Side-chain changes in a nanobody modelled against a GIY-YIG nuclease

The surface covered by the binder centred on an exposed, largely hydrophobic strand of the target, with a loop on one side and a helix on the other. The target was a GIY-YIG nuclease family protein from Hyphomicrobiales, possibly a single domain of it, and the binder was a nanobody. All structures and effects on binding were estimates from computation, and none was measured.

Target sequence: MQLFAPQDRYTKRDAYPLNHYGAGPFCKFKISNRINESGVYVFVIGDAVHYIGECANLSKRFNMGYGNISPKNCYKGGQETNCRVNNLVCEAATAGREIALWFLSTADYKTIELTLRAANRTAWNRI

Starting nanobody: QVQLVESGGGLVQPGGSLRLSCAASGFPVRKRLMSWVRQAPGEGFEWVSSIFAGNLTADGDSAKGRFTTSRDDAKNTLYLQMSNLQPEDTGVYYCATYYVTLGDDYTYSWGQGTQVTVSS

This is the structural model for those sequences.
Amino acid sequence: MQLFAPQDRYTKRDAYPLNHYGAGPFCKFKISNRINESGVYVFVIGDAVHYIGECANLSKRFNMGYGNISPKNCYKGGQETNCRVNNLVCEAATAGREIALWFLSTADYKTIELTLRAANRTAWNRI
Amino acid sequence: QVQLVESGGGLVQPGGSLRLSCAASGFPVRKRLMSWVRQAPGEGFEWVSSIFAGNLTADGDSAKGRFTTSRDDAKNTLYLQMSNLQPEDTGVYYCATYYVTLGDDYTYSWGQGTQVTVSS
């Protein structure tokens, strides 16, 4: 994984404070851009579930969100959850832990995700 | 090498029961989100149910109240217990897992399926 510092490239950085996770560390990561399906995904580090989410398009959620943090998202008003998930993946990768994504392709992803999230609390879903 | 082999299908009368099995090799089933999908003659694929860590399950509309998904981690086997089967449940049943890694690789694995026929 490639480390990067998107917070240093935000043109309005003097006008806004960093969010809680905005200082990094950040890593670039991606999944196959061929996975354009809606569904429910489960982030697994080692043998443990760390995050359950849903998407309309899996590769966009990961490649345009979690795996490539925009400069704006590092600051108040940006997507703090994207930064938090990226930080966790970056830390796990640095520690040499296996990172995997389970995926259930389904049109009924909102209902399924709510059911699974309610039954399984994870550190990554907590704020 | 990842393999999934479904079995337990057959001919059954309406109202009957079947238990399908999916024997997995090359990975532990407890470490994946495992799913049952089916395809009726002349139709697309329909998601039936899924199971993952802690025996958490999610069921499609066709499965609610009639089908139970479980697994046996020691046998590395996924099960679908079907009850009160009706003619519209006829089709080929597959187990599947969609495992996505960081990078450009992913694995979508499914077996050859097992035929379920519900007919009087």

Residues were numbered sequentially along each chain, without an antibody numbering scheme. Each step changed the binder and was compared with the reference, the best design up to that point, which at first was the starting nanobody.

With Y98W, in CDR3, predicted binding deteriorated. The tyrosine had rested against target I35 and F103 and formed a backbone hydrogen bond with F103. Tryptophan kept the side-chain contacts and reached target E37, but the hydrogen bond disappeared, as did the contact of binder L33 with target L104. The larger ring may have pushed the paired backbones apart.

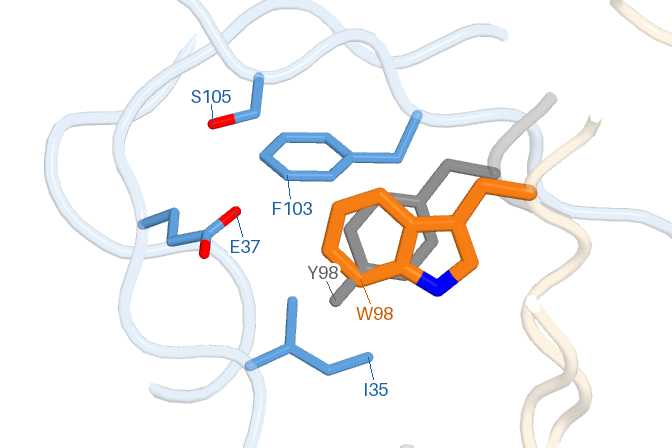
Y98W beside target I35, E37 and F103, with the old side chain gray, the new one orange and target residues blue. These views use one predicted model apiece and draw its polar contacts as dashes; the text goes by what most predictions agree on, which may be fewer bonds.

Carrying L33R/Y98W/Y99F/V100A, the binder was predicted to bind far less readily. No reliable complex emerged, so the new contacts were unknown. The changes put a charge where CDR1 had met target W102 and L104, removed the hydroxyl of binder Y99, which had hydrogen-bonded to target E98, and shortened the hydrophobic V100. Their separate effects could not be resolved.

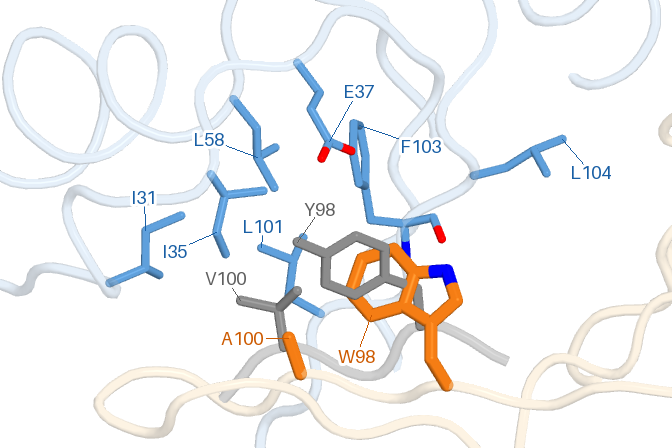
V100A and Y98W among target I31, I35, L101 and F103.

D104S hindered binding in the model. This CDR3 aspartate had formed a salt bridge with target K30, whereas serine only grazed target S32. A new contact between binder A58 and target L116 apparently did not make up for the lost charge pair.

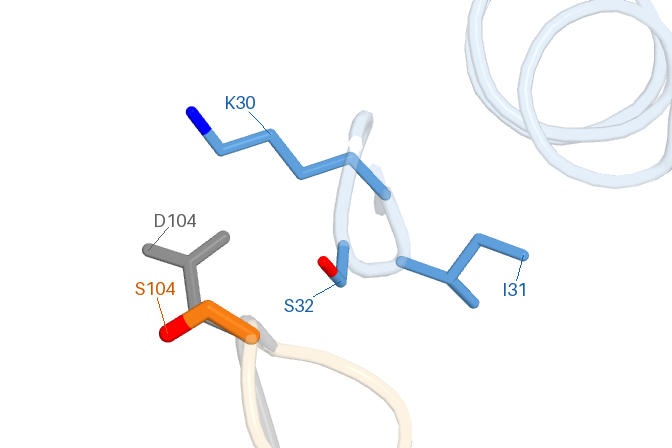
D104S near target K30, I31 and S32.

The V100G variant brought a large loss of predicted affinity. Valine had nestled among target I31, I35 and L101 while its backbone hydrogen-bonded to L101, and with glycine the binder could not be placed with confidence. A branched side chain probably both filled this hollow and favored an extended backbone, which flexible glycine would not do.

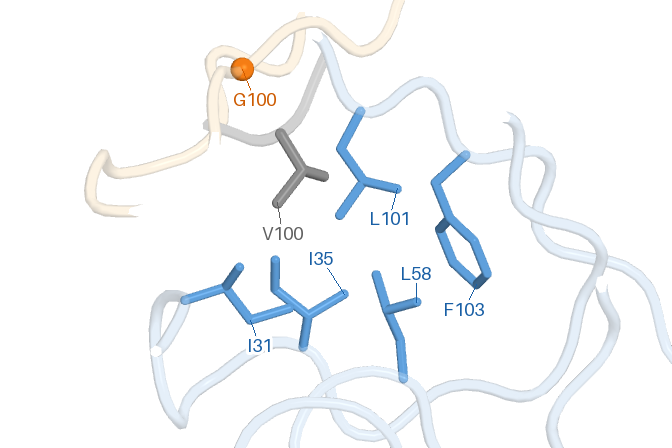
V100G with target I31, I35 and L101.

S50Y, in CDR2, greatly loosened the modelled grip. Serine had made only a glancing contact with target L104, and the tyrosine variant had no dependable bound arrangement. There may have been too little room for a ring, although the contacts did not establish this.

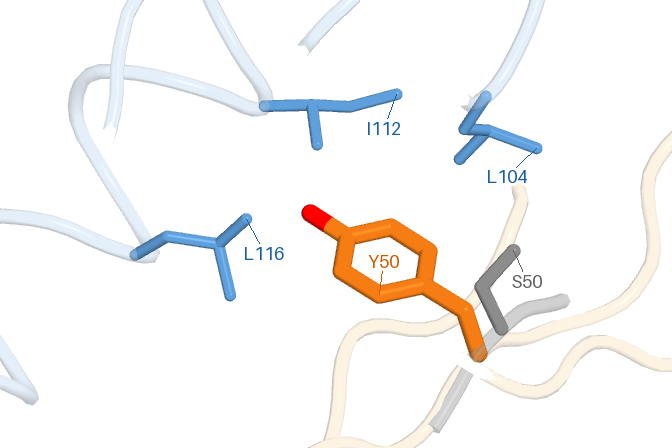
S50Y near target L104, I112 and L116.

With Y106K, predicted binding deteriorated sharply. The CDR3 tyrosine had lain across target S32 and I35, and the lysine variant yielded no trustworthy complex. Lysine lacks a flat face to cover that loop, and its charge may have been repelled by nearby target R34.

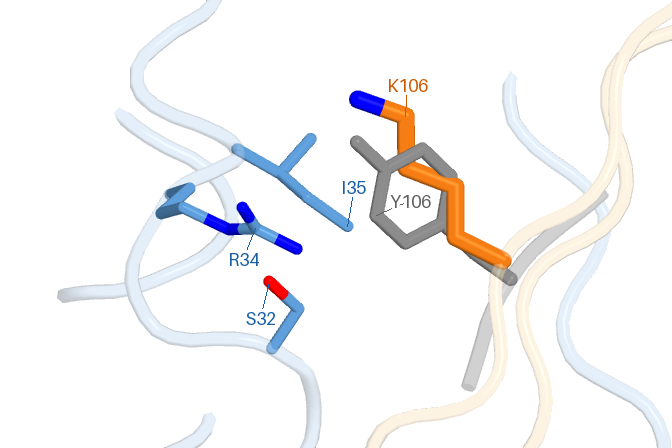
Y106K beside target S32, R34 and I35.

With Y106D at the same position, the binder was expected to bind less readily, though the decline was milder. Aspartate formed a salt bridge with target R34 but gave up the contacts with S32 and I35. Together the two steps suggested that negative charge was better tolerated here than positive, and that the ring was worth more than either.

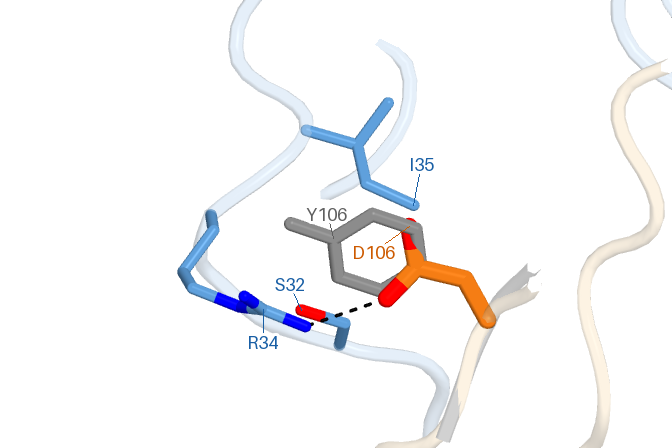
Y106D beside target S32, R34 and I35.

P28T/K31R/Y98D/T101G hindered predicted binding. Arginine at binder position 31, in CDR1, still touched target D47, but its salt bridge moved to E98 and the backbone hydrogen bond to W102 lapsed. Aspartate at 98 merely skimmed the target strand, losing the tyrosine's packing and backbone bond. Positions 28 and 101 had little or no contact before or after. Binder L102 and Y106 also lost touch with target I99 and S32, respectively, suggesting a wider loosening of CDR3 that could not be assigned to one change.

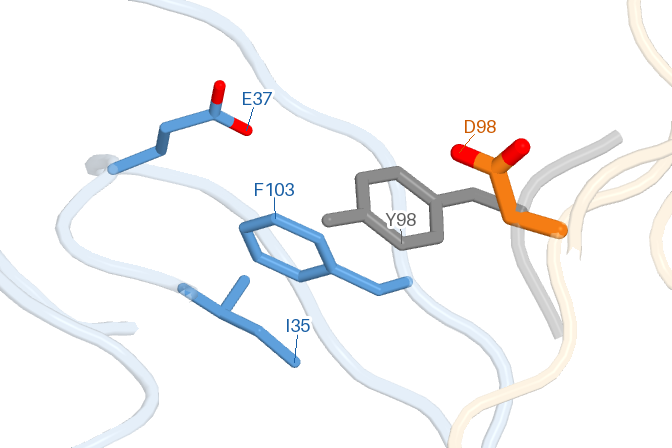
Y98D with target I35, E37 and F103.

F52Y, in CDR2, gave a gain in predicted affinity and became the reference. Phenylalanine had contacted target I52 and L116; tyrosine kept L116 and exchanged I52 for W102. Binder A58 gained target L116, and binder Y98 reached target E37 and S105, while binder L33 and L56 lost target L104 and A119, respectively. The added hydroxyl may have favored a slightly different seating of the whole binder.

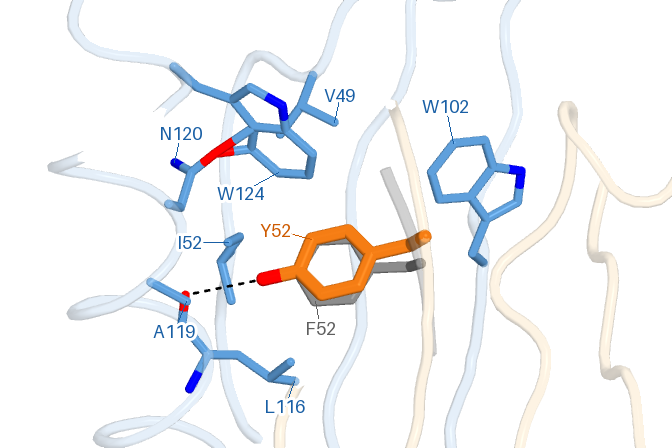
F52Y among target I52, W102, L116 and N120.

P28T/Y52F/A53P/T107S left the modelled grip about as it was, and the reference was retained. The restored phenylalanine lay against target V40, V42, L116 and W124, while proline at 53 met V49 in place of W102. Positions 28 and 107 stayed clear of the target. Several of the shifts seen with F52Y reversed, but binder R32 gained target W102. The accompanying changes may have offset the missing hydroxyl by allowing another way to cover this hydrophobic patch.

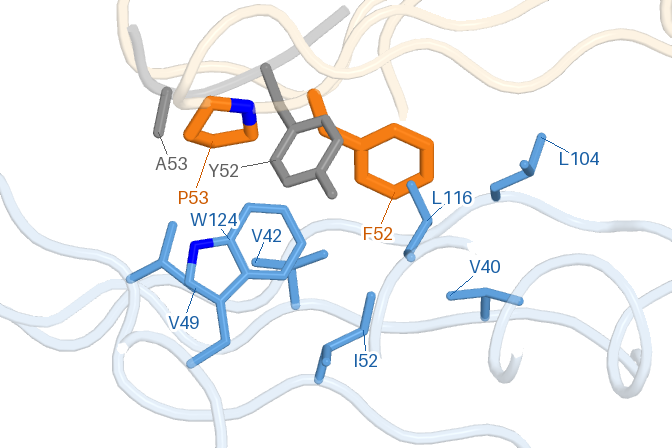
Y52F and A53P near target V42, V49, L116 and W124.

With L102F, in CDR3, predicted binding improved, and the change was carried forward. Leucine had touched target F29 and I99; phenylalanine kept these and added M1, I31 and V89. Binder A58 also reached target T115, although the hydrogen bond from binder Y99 to target E98 was lost. The ring seemed to fill a hydrophobic pocket that leucine had only partly occupied.

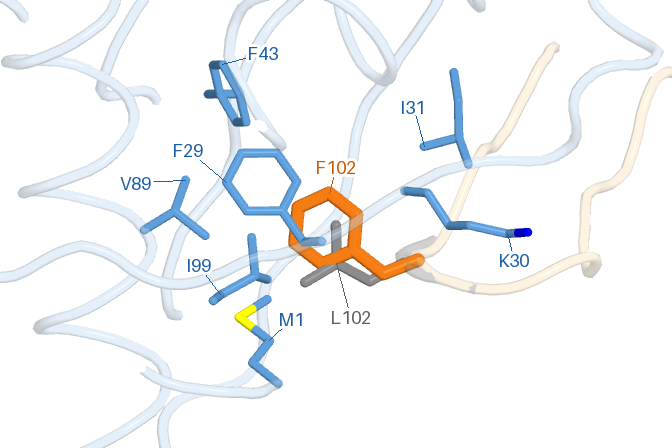
L102F among target M1, F29, I31, V89 and I99.

Carrying N55D, in CDR2, the binder was predicted to bind less readily. Neither residue made lasting contact with the target, so no direct interaction explained the result. Nearby, binder Y52 moved from target W102 to V49 and lost a hydrogen bond it had by then formed to the backbone of L116. Binder K31 lost its backbone bond to target W102, which binder R32 now touched. The effect was presumably indirect.

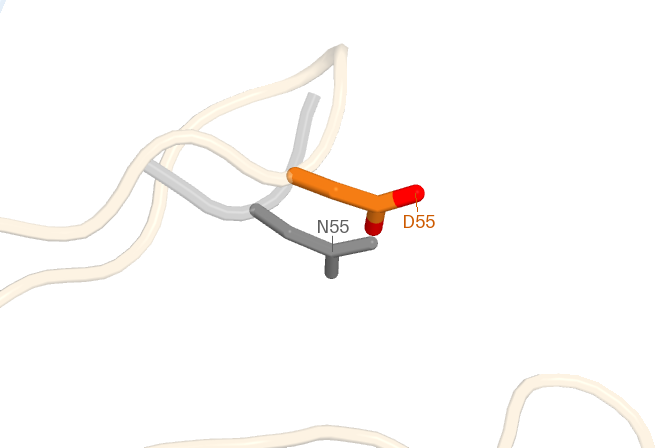
N55D, with no target residue close enough to be drawn.

S35N/D59Y/F102Y/Y106Q severely hindered predicted binding and left no credible complex. Binder S35 and D59 had only brushed target L104 and T115. The other changes brought a hydroxyl to the hydrophobic pocket and removed the ring covering target S32 and I35. The latter agreed with the earlier losses at 106, but any of the changes could have contributed.

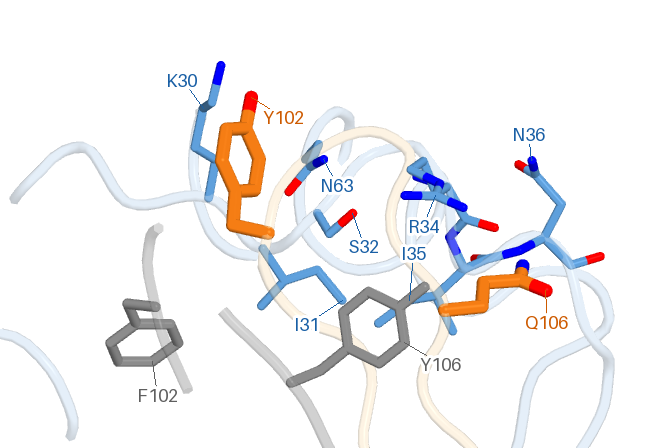
F102Y and Y106Q, laid onto the earlier design's pose, near target I31, S32, R34 and I35.

The L33V/Y52R/Y98F/D104E variant showed a large loss of predicted affinity, and its placement was too uncertain to give contacts. It shortened a side chain touching target W102, put a charge against W102 and L116, and removed the hydroxyl of binder Y98, now hydrogen-bonded to target E37. Binder D104 by this stage only grazed target S32. No single cause could be isolated.

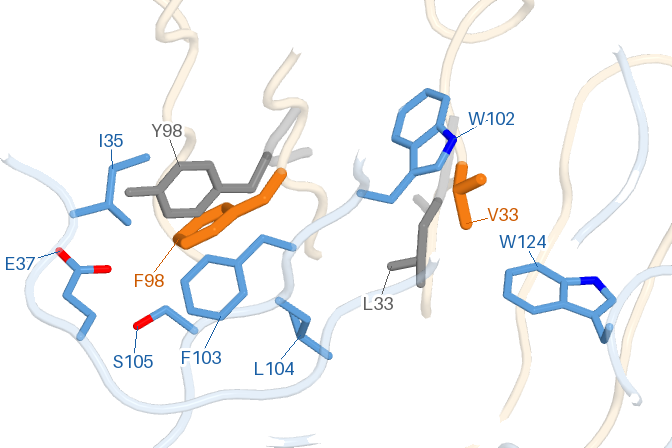
Y98F and L33V near target E37, W102 and F103.

V29F/L33F/N55D/Y99R tightened the modelled grip, and all were kept. At binder position 33, leucine had touched only target W102, whereas phenylalanine also reached V42 and W124. Arginine at 99 retained target W102 but not A100, and positions 29 and 55 made no steady contact. Binder R32 gained target W102 as K31 lost its backbone bond there. Binder Y52 left W102 and its bond to L116, meeting target V44 and hydrogen-bonding to the backbone of D47. Broader aromatic packing at 33 was a plausible source of the gain, but was never tested alone. N55D, unfavorable by itself, was either outweighed or better suited to this setting.

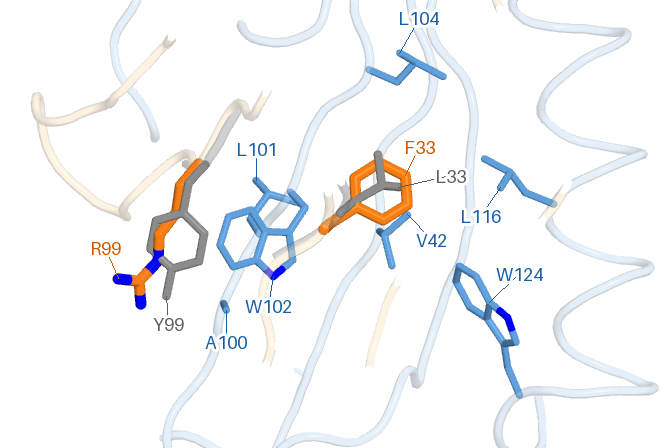
L33F and Y99R with target V42, A100, W102 and W124.

That variant was the best overall. It differed from the start by V29F/L33F/F52Y/N55D/Y99R/L102F and had far better predicted binding, with a confidently modelled interface.

Final nanobody: QVQLVESGGGLVQPGGSLRLSCAASGFPFRKRFMSWVRQAPGEGFEWVSSIYAGDLTADGDSAKGRFTTSRDDAKNTLYLQMSNLQPEDTGVYYCATYRVTFGDDYTYSWGQGTQVTVSS

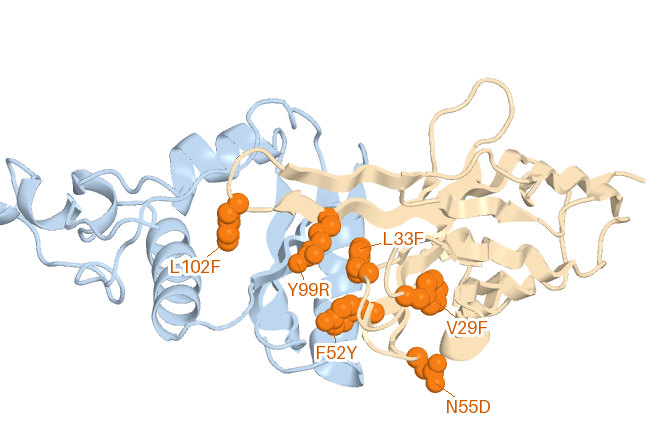
The final complex, with the target pale blue, the binder pale orange and the changed side chains as orange spheres.

The predictions favored a CDR3 that paired its backbone with target L101 and F103 through binder V100 and Y98, and with target K30 and S32 through binder G103. Its preferred side chains were tyrosine at 98, a branched hydrophobic residue at 100, phenylalanine at 102 for the pocket around target F29 and I99, and tyrosine at 106 over target I35. Beside it, the best model had aromatic residues at binder 33, 47 and 52 covering the patch formed by target V42, V44, W102, L116 and W124, with binder K31 paired to target D47. The predictions disfavored tryptophan at 98, glycine at 100, a bulky ring at 50, either charge at 106, and removal of the aspartate at 104 while it paired with target K30.